Interviewer: The target is ribosomal RNA small subunit methyltransferase A from Tissierellia: MKGRIYNIKNTRKIMEMHDITMKKSLGQNFLIDGNILRKIVDSADLKENDVVLEVGPGIGSLSEEILLRGNKLTSIEIDDRFIDILHENFEGMDNFKLVHGDALDDEIWKSANENPTPNVFIGNLPYVITTPILEKIFKNENKFDKIVVMVQKEVAERMTAKPGSKTYGSLSVFVSFFSNAKILFDVSEGSFIPRPKVKSSVVLLETIEREGRPDKFMDFVHTAFGMRRKTLLNSLSMGLDMEKSEVQEKIEKAGIDTNVRAENLNLNEFLNLYSIFNEK

The starting design is a 92-residue minibinder: MTKKEEFKELYEIVKKQFKELKKEPDLENAFYIIVYKMMRYAQKFNLTDKEIDIFENSVMKKLPEFFKNGDIFPDDLDDFLDMLKEFLEYLK

Co-folded model of the target and the binder:
């Protein structure tokens, strides 16, 4: 094959050779823009000894960009159709490890995080697994120093949303609790084949270490967001099975207006409120 | 088994999972895992190009609408099931 995987002629040739049609891609979009691929990988600021974990390499256009920089790459791919393609495309490259399986499976995830141990995550994530994969990343035994994901623009906006915006919700609090996250740039629909229905965005996340009981804190946050169009008071009273007067007193102790909604609280306000609810 | 029969089986599995999911405090994460597995399973069906386009438009355009309003709620699960049932009825 002459040239790069992201070249549309090469992308089509690979798909034809392996009997993959656009109609059988079902939610899979292949990035065919070399400038975008380079920008994604540049955003990770890879150092010589960095080891990259990738989920969902597809035919390997992003994988190739990482491997040609000389970094070790482990990729997790669930789709049987792409396994032989990836082996063929990267035959003879000793810095590539392929794990065939579901990234959400604990044993597959563990296997991908050993020998070598990754410290950087780069991935073009399918929209529907963004949150589950972020949970795997943030709960991973070994910290990821840098996390660079390409996701649907709407998902990226929700991940980085601030209190008071329409898209601010529990995902926004979750991402801000575990990381410093920002949208780096948007990617047009024209950079993919087949053309996706919406734009994508590239998000950089830098991990924040958290102590204590992060799962219990996030359960509290989910409870606070648990009722559509209800005040914080109502959502917590119902979700925690507590009298409104008791919940109101704790909200007031936190210095928070009892008429606010969960979407009006920033991370620090949630942390303070949580500590007050756990005073015994 | 026809593709309609296969999709009906998938629909009933998702419907059952959504019923149990309405009891969970972290509804959104579990919802996305279920949708992801549903879409992976549906890739094995012999759908025509037109059927794939309709299914993708229904699922992939519907999900961003949920995010525009913040979190996922129990009534959003019912809306998603209605969309799946419409696609099931479209299949021959």
């Amino acid at each position: 094959m002459k040239g790069r995987i992201y070249n549309i002629k090469n992308t089509r040739k690979i798909m034809e050779m392996h009997d993959i049609t656009m109609k059988k891609s079902l939610g899979q979009n292949f990035l065919i823009d070399g400038n975008i691929l380079r920008k994604i990988v540049d955003s990770a600021d890879l150092k010589e000894n960095d080891v990259v974990l990738e989920v969902g390499p597809g035919i390997g256009s992003l994988s190739e960009e990482i491997l040609l920089r000389g970094n070790k790459l482990t990729s997790i791919e669930i789709d049987d159709r792409f396994i032989d393609i990836l082996h063929e495309n990267f035959e003879g490259m000793d810095n590539f490890k392929l794990v065939h399986g579901d990234a959400l499976d604990d044993e597959i995830w563990k296997s991908a995080n050993e020998n070598p141990t990754p410290n950087v995550f780069i991935g073009n994530l399918p929209y529907v697994i963004t949150t589950p994969i972020l949970e795997k990343i943030f709960k991973n035994e070994n910290k990821f120093d840098k996390i660079v994901v390409m996701v649907q623009k709407e998902v990226a906006e929700r991940m980085t949303a601030k209190p008071g915006s329409k898209t601010y919700g529990s995902l926004s609090v979750f991402v801000s609790f575990f990381s410093n996250a920002k949208i780096l740039f948007d990617v047009s629909e024209g950079s993919f084949i087949p053309r996706p229905k919406v734009k994508s965005s590239v998000v950089l996340l830098e991990t924040i270490e958290r102590e204590g009981r992060p799962d219990k804190f996030m359960d509290f946050v989910h409870t606070a967001f648990g009722m559509r169009r209800k005040t914080l008071l109502n959502s917590l009273s119902m979700g925690l099975d507590m009298e409104k007067s008791e919940v109101q007193e704790k909200i007031e102790k936190a210095g928070i207006d009892t008429n606010v909604r969960a979407e009006n609280l920033n991370l620090n306000e949630f942390l303070n409120l949580y500590s007050i609810f756990n005073e015994k | 088994m026809t593709k309609k029969e296969e999709f009906k089986e998938l629909y009933e599995i998702v419907k059952k999972q959504f019923k149990e999911l309405k009891k969970e405090p972290d509804l959104e994460n579990a919802f996305y895992i279920i949708v992801y597995k549903m879409m992976r399973y549906a890739q094995k069906f012999n759908l025509t190009d037109k059927e794939i386009d309709i299914f993708e438009n229904s699922v992939m355009k519907k999900l961003p609408e949920f995010f525009k309003n913040g979190d996922i709620f129990p009534d959003d699960l019912d809306d998603f099931l209605d969309m799946l049932k419409e696609f099931l009825e479209y299949l021959k």

Where do they meet?

Designer: The binder's second and third helices and the following loop cover a largely hydrophobic target patch around Tyr127, Val128 and Pro132, and reach Arg158, Ser170 and Arg228. The structures and outcomes here are all computational predictions, not measurements.

Interviewer: The first candidate takes binder Asp71 to Leu and Asp76 to Tyr. What do those aspartates touch?

Designer: Asp71 pairs with target Arg158 and hydrogen-bonds to Ser170, while Asp76 pairs with target Arg228. The edits are predicted to be very damaging, and no reliable complex emerges. Removing two charged partners may be too much.

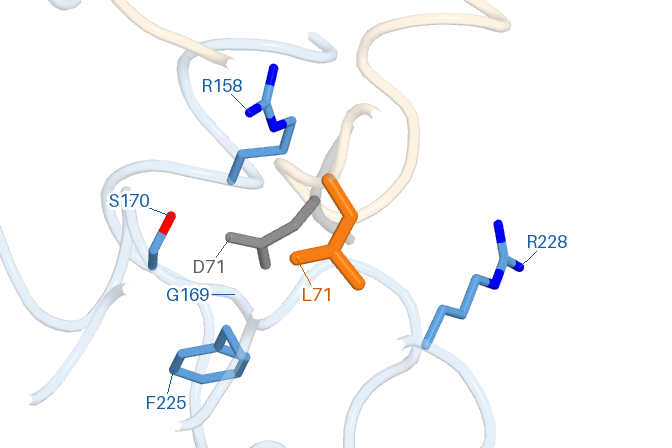
Asp71 to Leu near target Arg158, Ser170 and Phe225, with the old side chain gray, the new one orange and target residues blue. In every panel, a dashed line is a polar contact in that particular model; the text follows the consensus of the predictions, so the two can differ.

Interviewer: What about Glu28 to Asn with Asp75 to Trp?

Designer: The originals form salt bridges with target Arg158 and Arg228, respectively. This candidate is far inferior by the score. Its placement is uncertain, though lost charge pairing is a plausible cause.

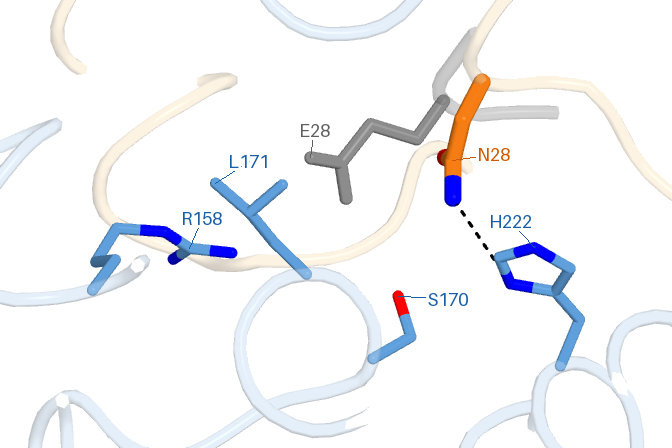
Glu28 to Asn near target Arg158, Ser170 and His222.

Interviewer: And Tyr36 to Phe with Asn57 to Gly?

Designer: Tyr36 rests against target Leu104, Val128 and Ile129; Asn57 only grazes Lys197. The pair is predicted to be tolerated, with little change. Phe36 trades target Leu104 for Ile78, so the hydroxyl seems dispensable. The starting design remains the baseline.

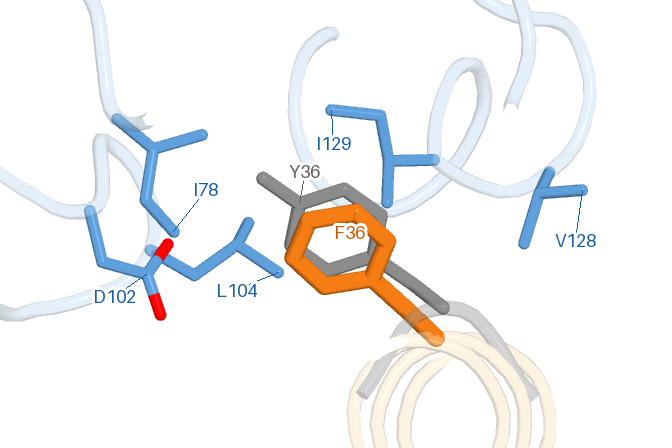
Tyr36 to Phe among target Ile78, Leu104, Val128 and Ile129.

Interviewer: Suppose we change Ile33 to Gln and Phe73 to Ser.

Designer: Ile33 touches target Leu104 and Pro132, and Phe73 lies along Gly226, Met227 and Arg228. The candidate is predicted to bind more weakly. Gln33 keeps only Pro132, and Ser73 hydrogen-bonds to Arg228, which probably cannot repay the lost packing.

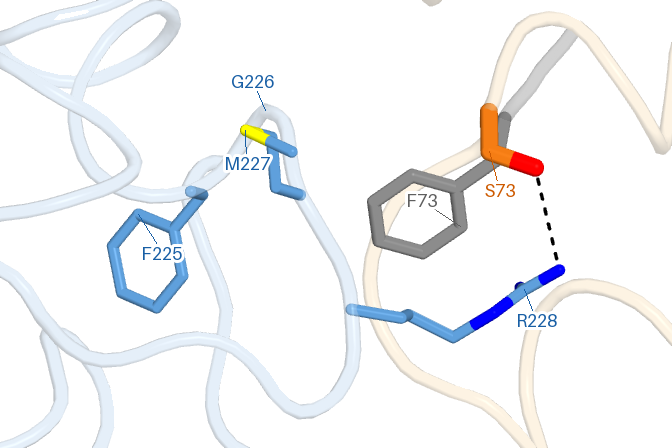
Phe73 to Ser beside target Gly226, Met227 and Arg228.

Interviewer: How about Tyr36 to His with Phe73 to Tyr?

Designer: Those rings sit by target Leu104 and Met227, respectively. The pair is predicted to be strongly advantageous and becomes the baseline. His36 hydrogen-bonds to target Asp102, and Tyr73 to the backbone of Phe225. Each keeps a ring for packing while adding a polar contact, which may explain the gain, but neither can take sole credit.

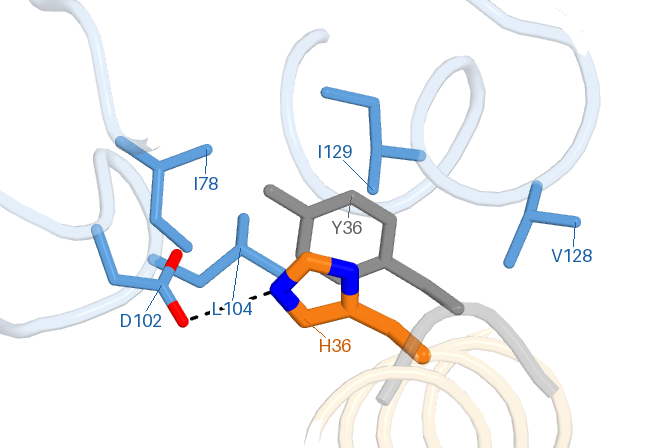
Tyr36 to His among target Asp102, Leu104 and Ile129.

Interviewer: From there, Pro25 to Lys and Val59 to Glu?

Designer: Pro25 brushes target His222 and Thr223; Val59 has no lasting contact. By the score, the result is inferior. Lys25 only skims the target and Glu59 makes no stable contact, so the cause is unclear.

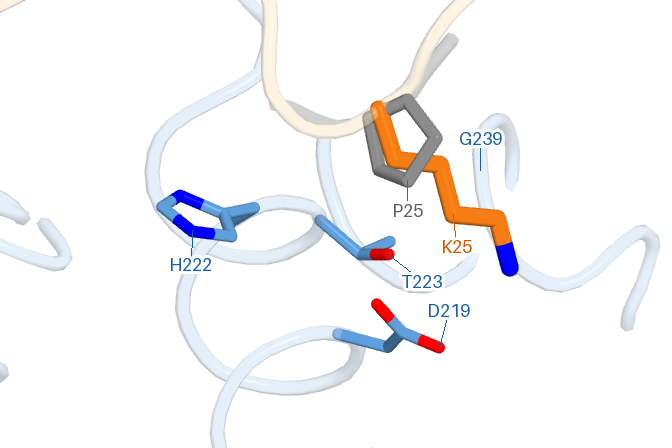
Pro25 to Lys near target Asp219, His222 and Thr223.

Interviewer: What happens with Glu56 to Met and Asp71 to Asn?

Designer: Glu56 touches target Leu26 and hydrogen-bonds to its backbone. Asp71 still bonds to Ser170, but has no Arg158 salt bridge in this baseline. Predicted binding is about unchanged, so the baseline stays. Met56 still touches Leu26 and Asn71 keeps the Ser170 bonds, suggesting that hydrogen bonding matters more than charge at 71.

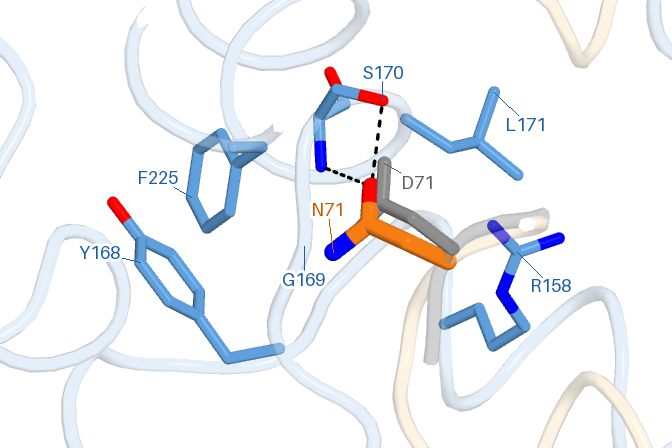
Asp71 to Asn near target Arg158, Ser170 and Phe225.

Interviewer: And Ile33 to Glu with Leu63 to Arg?

Designer: Ile33 sits on target Pro132, and Leu63 on Tyr127. These edits are predicted to be severely damaging, leaving no dependable binding arrangement. Charges probably suit this hydrophobic patch poorly.

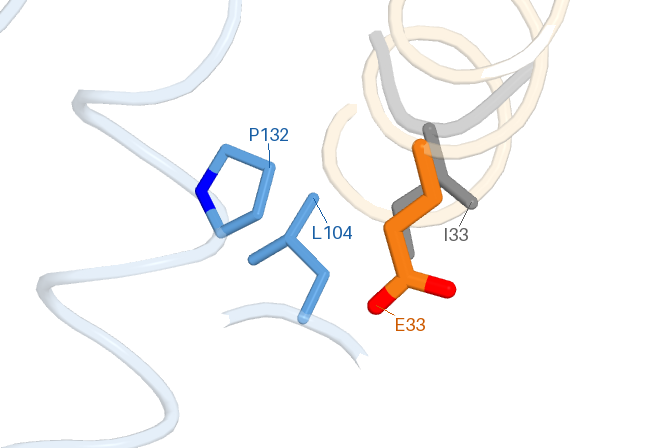
Ile33 to Glu near target Leu104 and Pro132.

Interviewer: What if Leu63 to Arg comes with Asn57 to Leu?

Designer: In the baseline, Leu63 covers target Tyr127 and Asn57 hydrogen-bonds to Lys197. The candidate is predicted to bind much more weakly. Leu57 loses its partner, and Arg63 ends up near target Arg228. Lost packing and repulsion between like charges could both contribute.

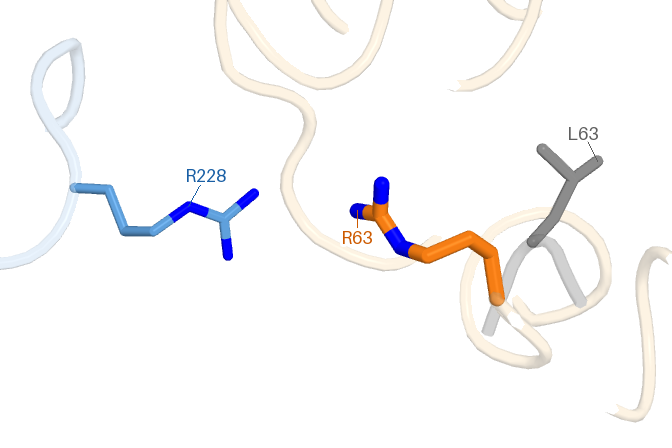
Leu63 to Arg near target Arg228, with the old binder superimposed on the new pose.

Interviewer: How do Ile33 to Asp and Arg40 to Trp fare?

Designer: Ile33 contacts target Pro132, and Arg40 contacts Ile78. The score rates this pair far inferior. Trp40 touches target Ile78 and Asp79, while Asp33 leaves Pro132 for Leu104. A carboxylate against that leucine may be costly, though the tryptophan could share the blame.

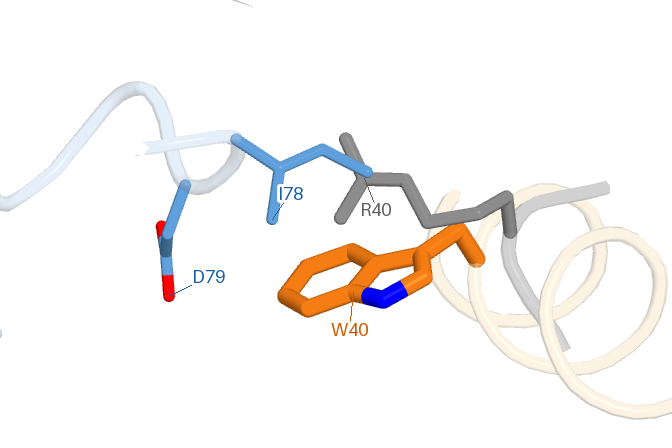
Arg40 to Trp beside target Ile78 and Asp79.

Interviewer: Consider Gly70 to Glu with Asp75 to Trp.

Designer: Gly70 lightly touches target Arg158, and Asp75 pairs with Arg228. Much weaker binding is predicted, without a trustworthy pose. The loop may need glycine's flexibility, or tryptophan may be too bulky.

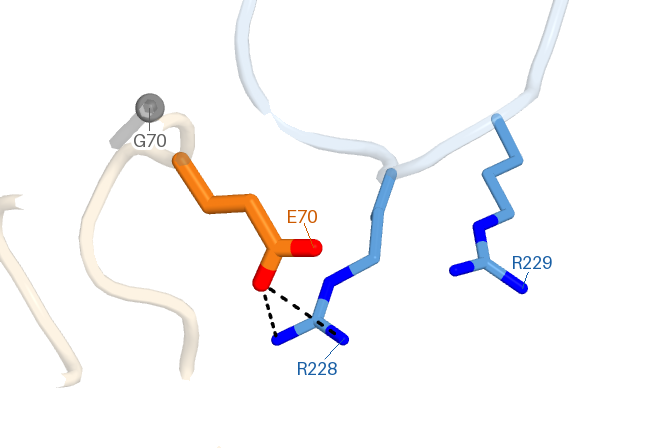
Gly70 to Glu near target Arg228 and Arg229.

Interviewer: And Gln43 to Glu with Asp75 to Ala?

Designer: Gln43 leans on target Leu26, and Asp75 has its Arg228 bridge. Both edits together are predicted to be tolerated, without displacing the baseline. Glu43 hardly reaches Leu26 and Ala75 loses the bridge. That bridge therefore looks expendable, hinting that the Trp75 candidates suffer from bulk or their accompanying edits.

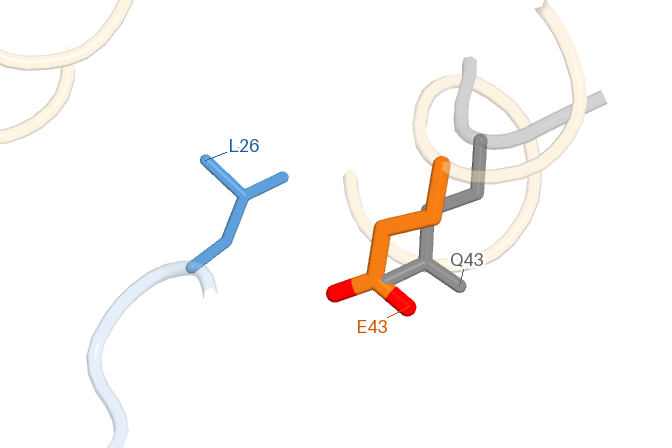
Gln43 to Glu beside target Leu26.

Interviewer: What about Pro25 to Lys with Asn69 to Asp?

Designer: Pro25 grazes target His222 and Thr223, and Asn69 grazes Lys166. This candidate is superior by the score and becomes the baseline. Lys25 rests against target Asp219, and Asp69 forms a salt bridge with Arg228, although binder Tyr73 loses its hydrogen bond. The new bridge plausibly helps, but Lys25's share is unresolved, since it also appears in an inferior candidate.

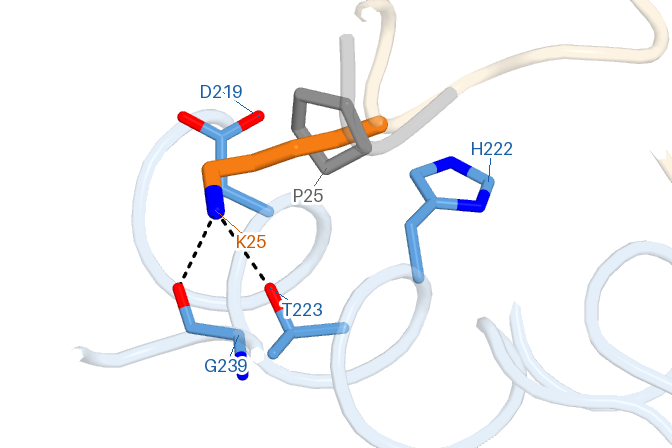
Pro25 to Lys beside target Asp219, His222 and Thr223.

Interviewer: And Tyr32 to Phe with Met39 to His?

Designer: Tyr32 hydrogen-bonds to target Tyr127 and packs against it, Val128 and Pro132. Met39 touches target Leu26 and Val128. The candidate is predicted to bind more tightly, so both edits stay. Phe32 gives up the hydrogen bond but adds target Thr131. His39 has no persistent contact, while binder Met60 now meets Val128. Better hydrophobic packing is a possible explanation.

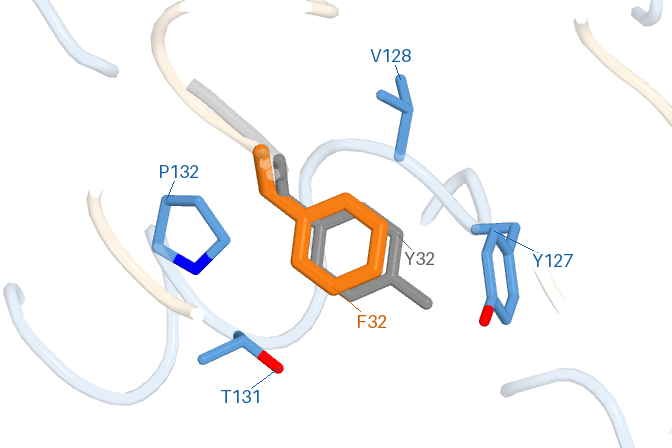
Tyr32 to Phe among target Tyr127, Val128, Thr131 and Pro132.

Interviewer: Which design is best overall?

Designer: That one, carrying Lys25, Phe32, His36, His39, Asp69 and Tyr73. It has a confidently modelled interface and is far superior to the start by the score: MTKKEEFKELYEIVKKQFKELKKEKDLENAFFIIVHKMHRYAQKFNLTDKEIDIFENSVMKKLPEFFKDGDIYPDDLDDFLDMLKEFLEYLK

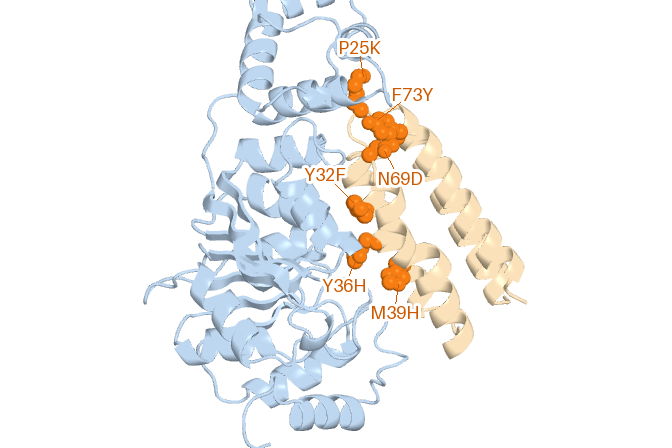
The final complex, with the target pale blue, the binder pale orange and the changed side chains as orange spheres.

Interviewer: So what does this target want?

Designer: The predictions favor hydrophobic binder residues, Phe32, Ile33 and Leu63, over target Tyr127, Val128 and Pro132. Around them, they favor histidine at 36 facing target Asp102, an aromatic ring at 73 along Gly226 to Arg228, and Asp or Asn at 71 for Ser170. In the best design, binder Glu28 pairs with target Arg158, while Asp69, Asp75 and Asp76 engage Arg228.

They disfavor polar or charged residues at 33, arginine at 63, tryptophan at 75, and stripping away several acidic partners of the target's arginines at once. Because every edit comes in a pair, each single-position preference remains an inference.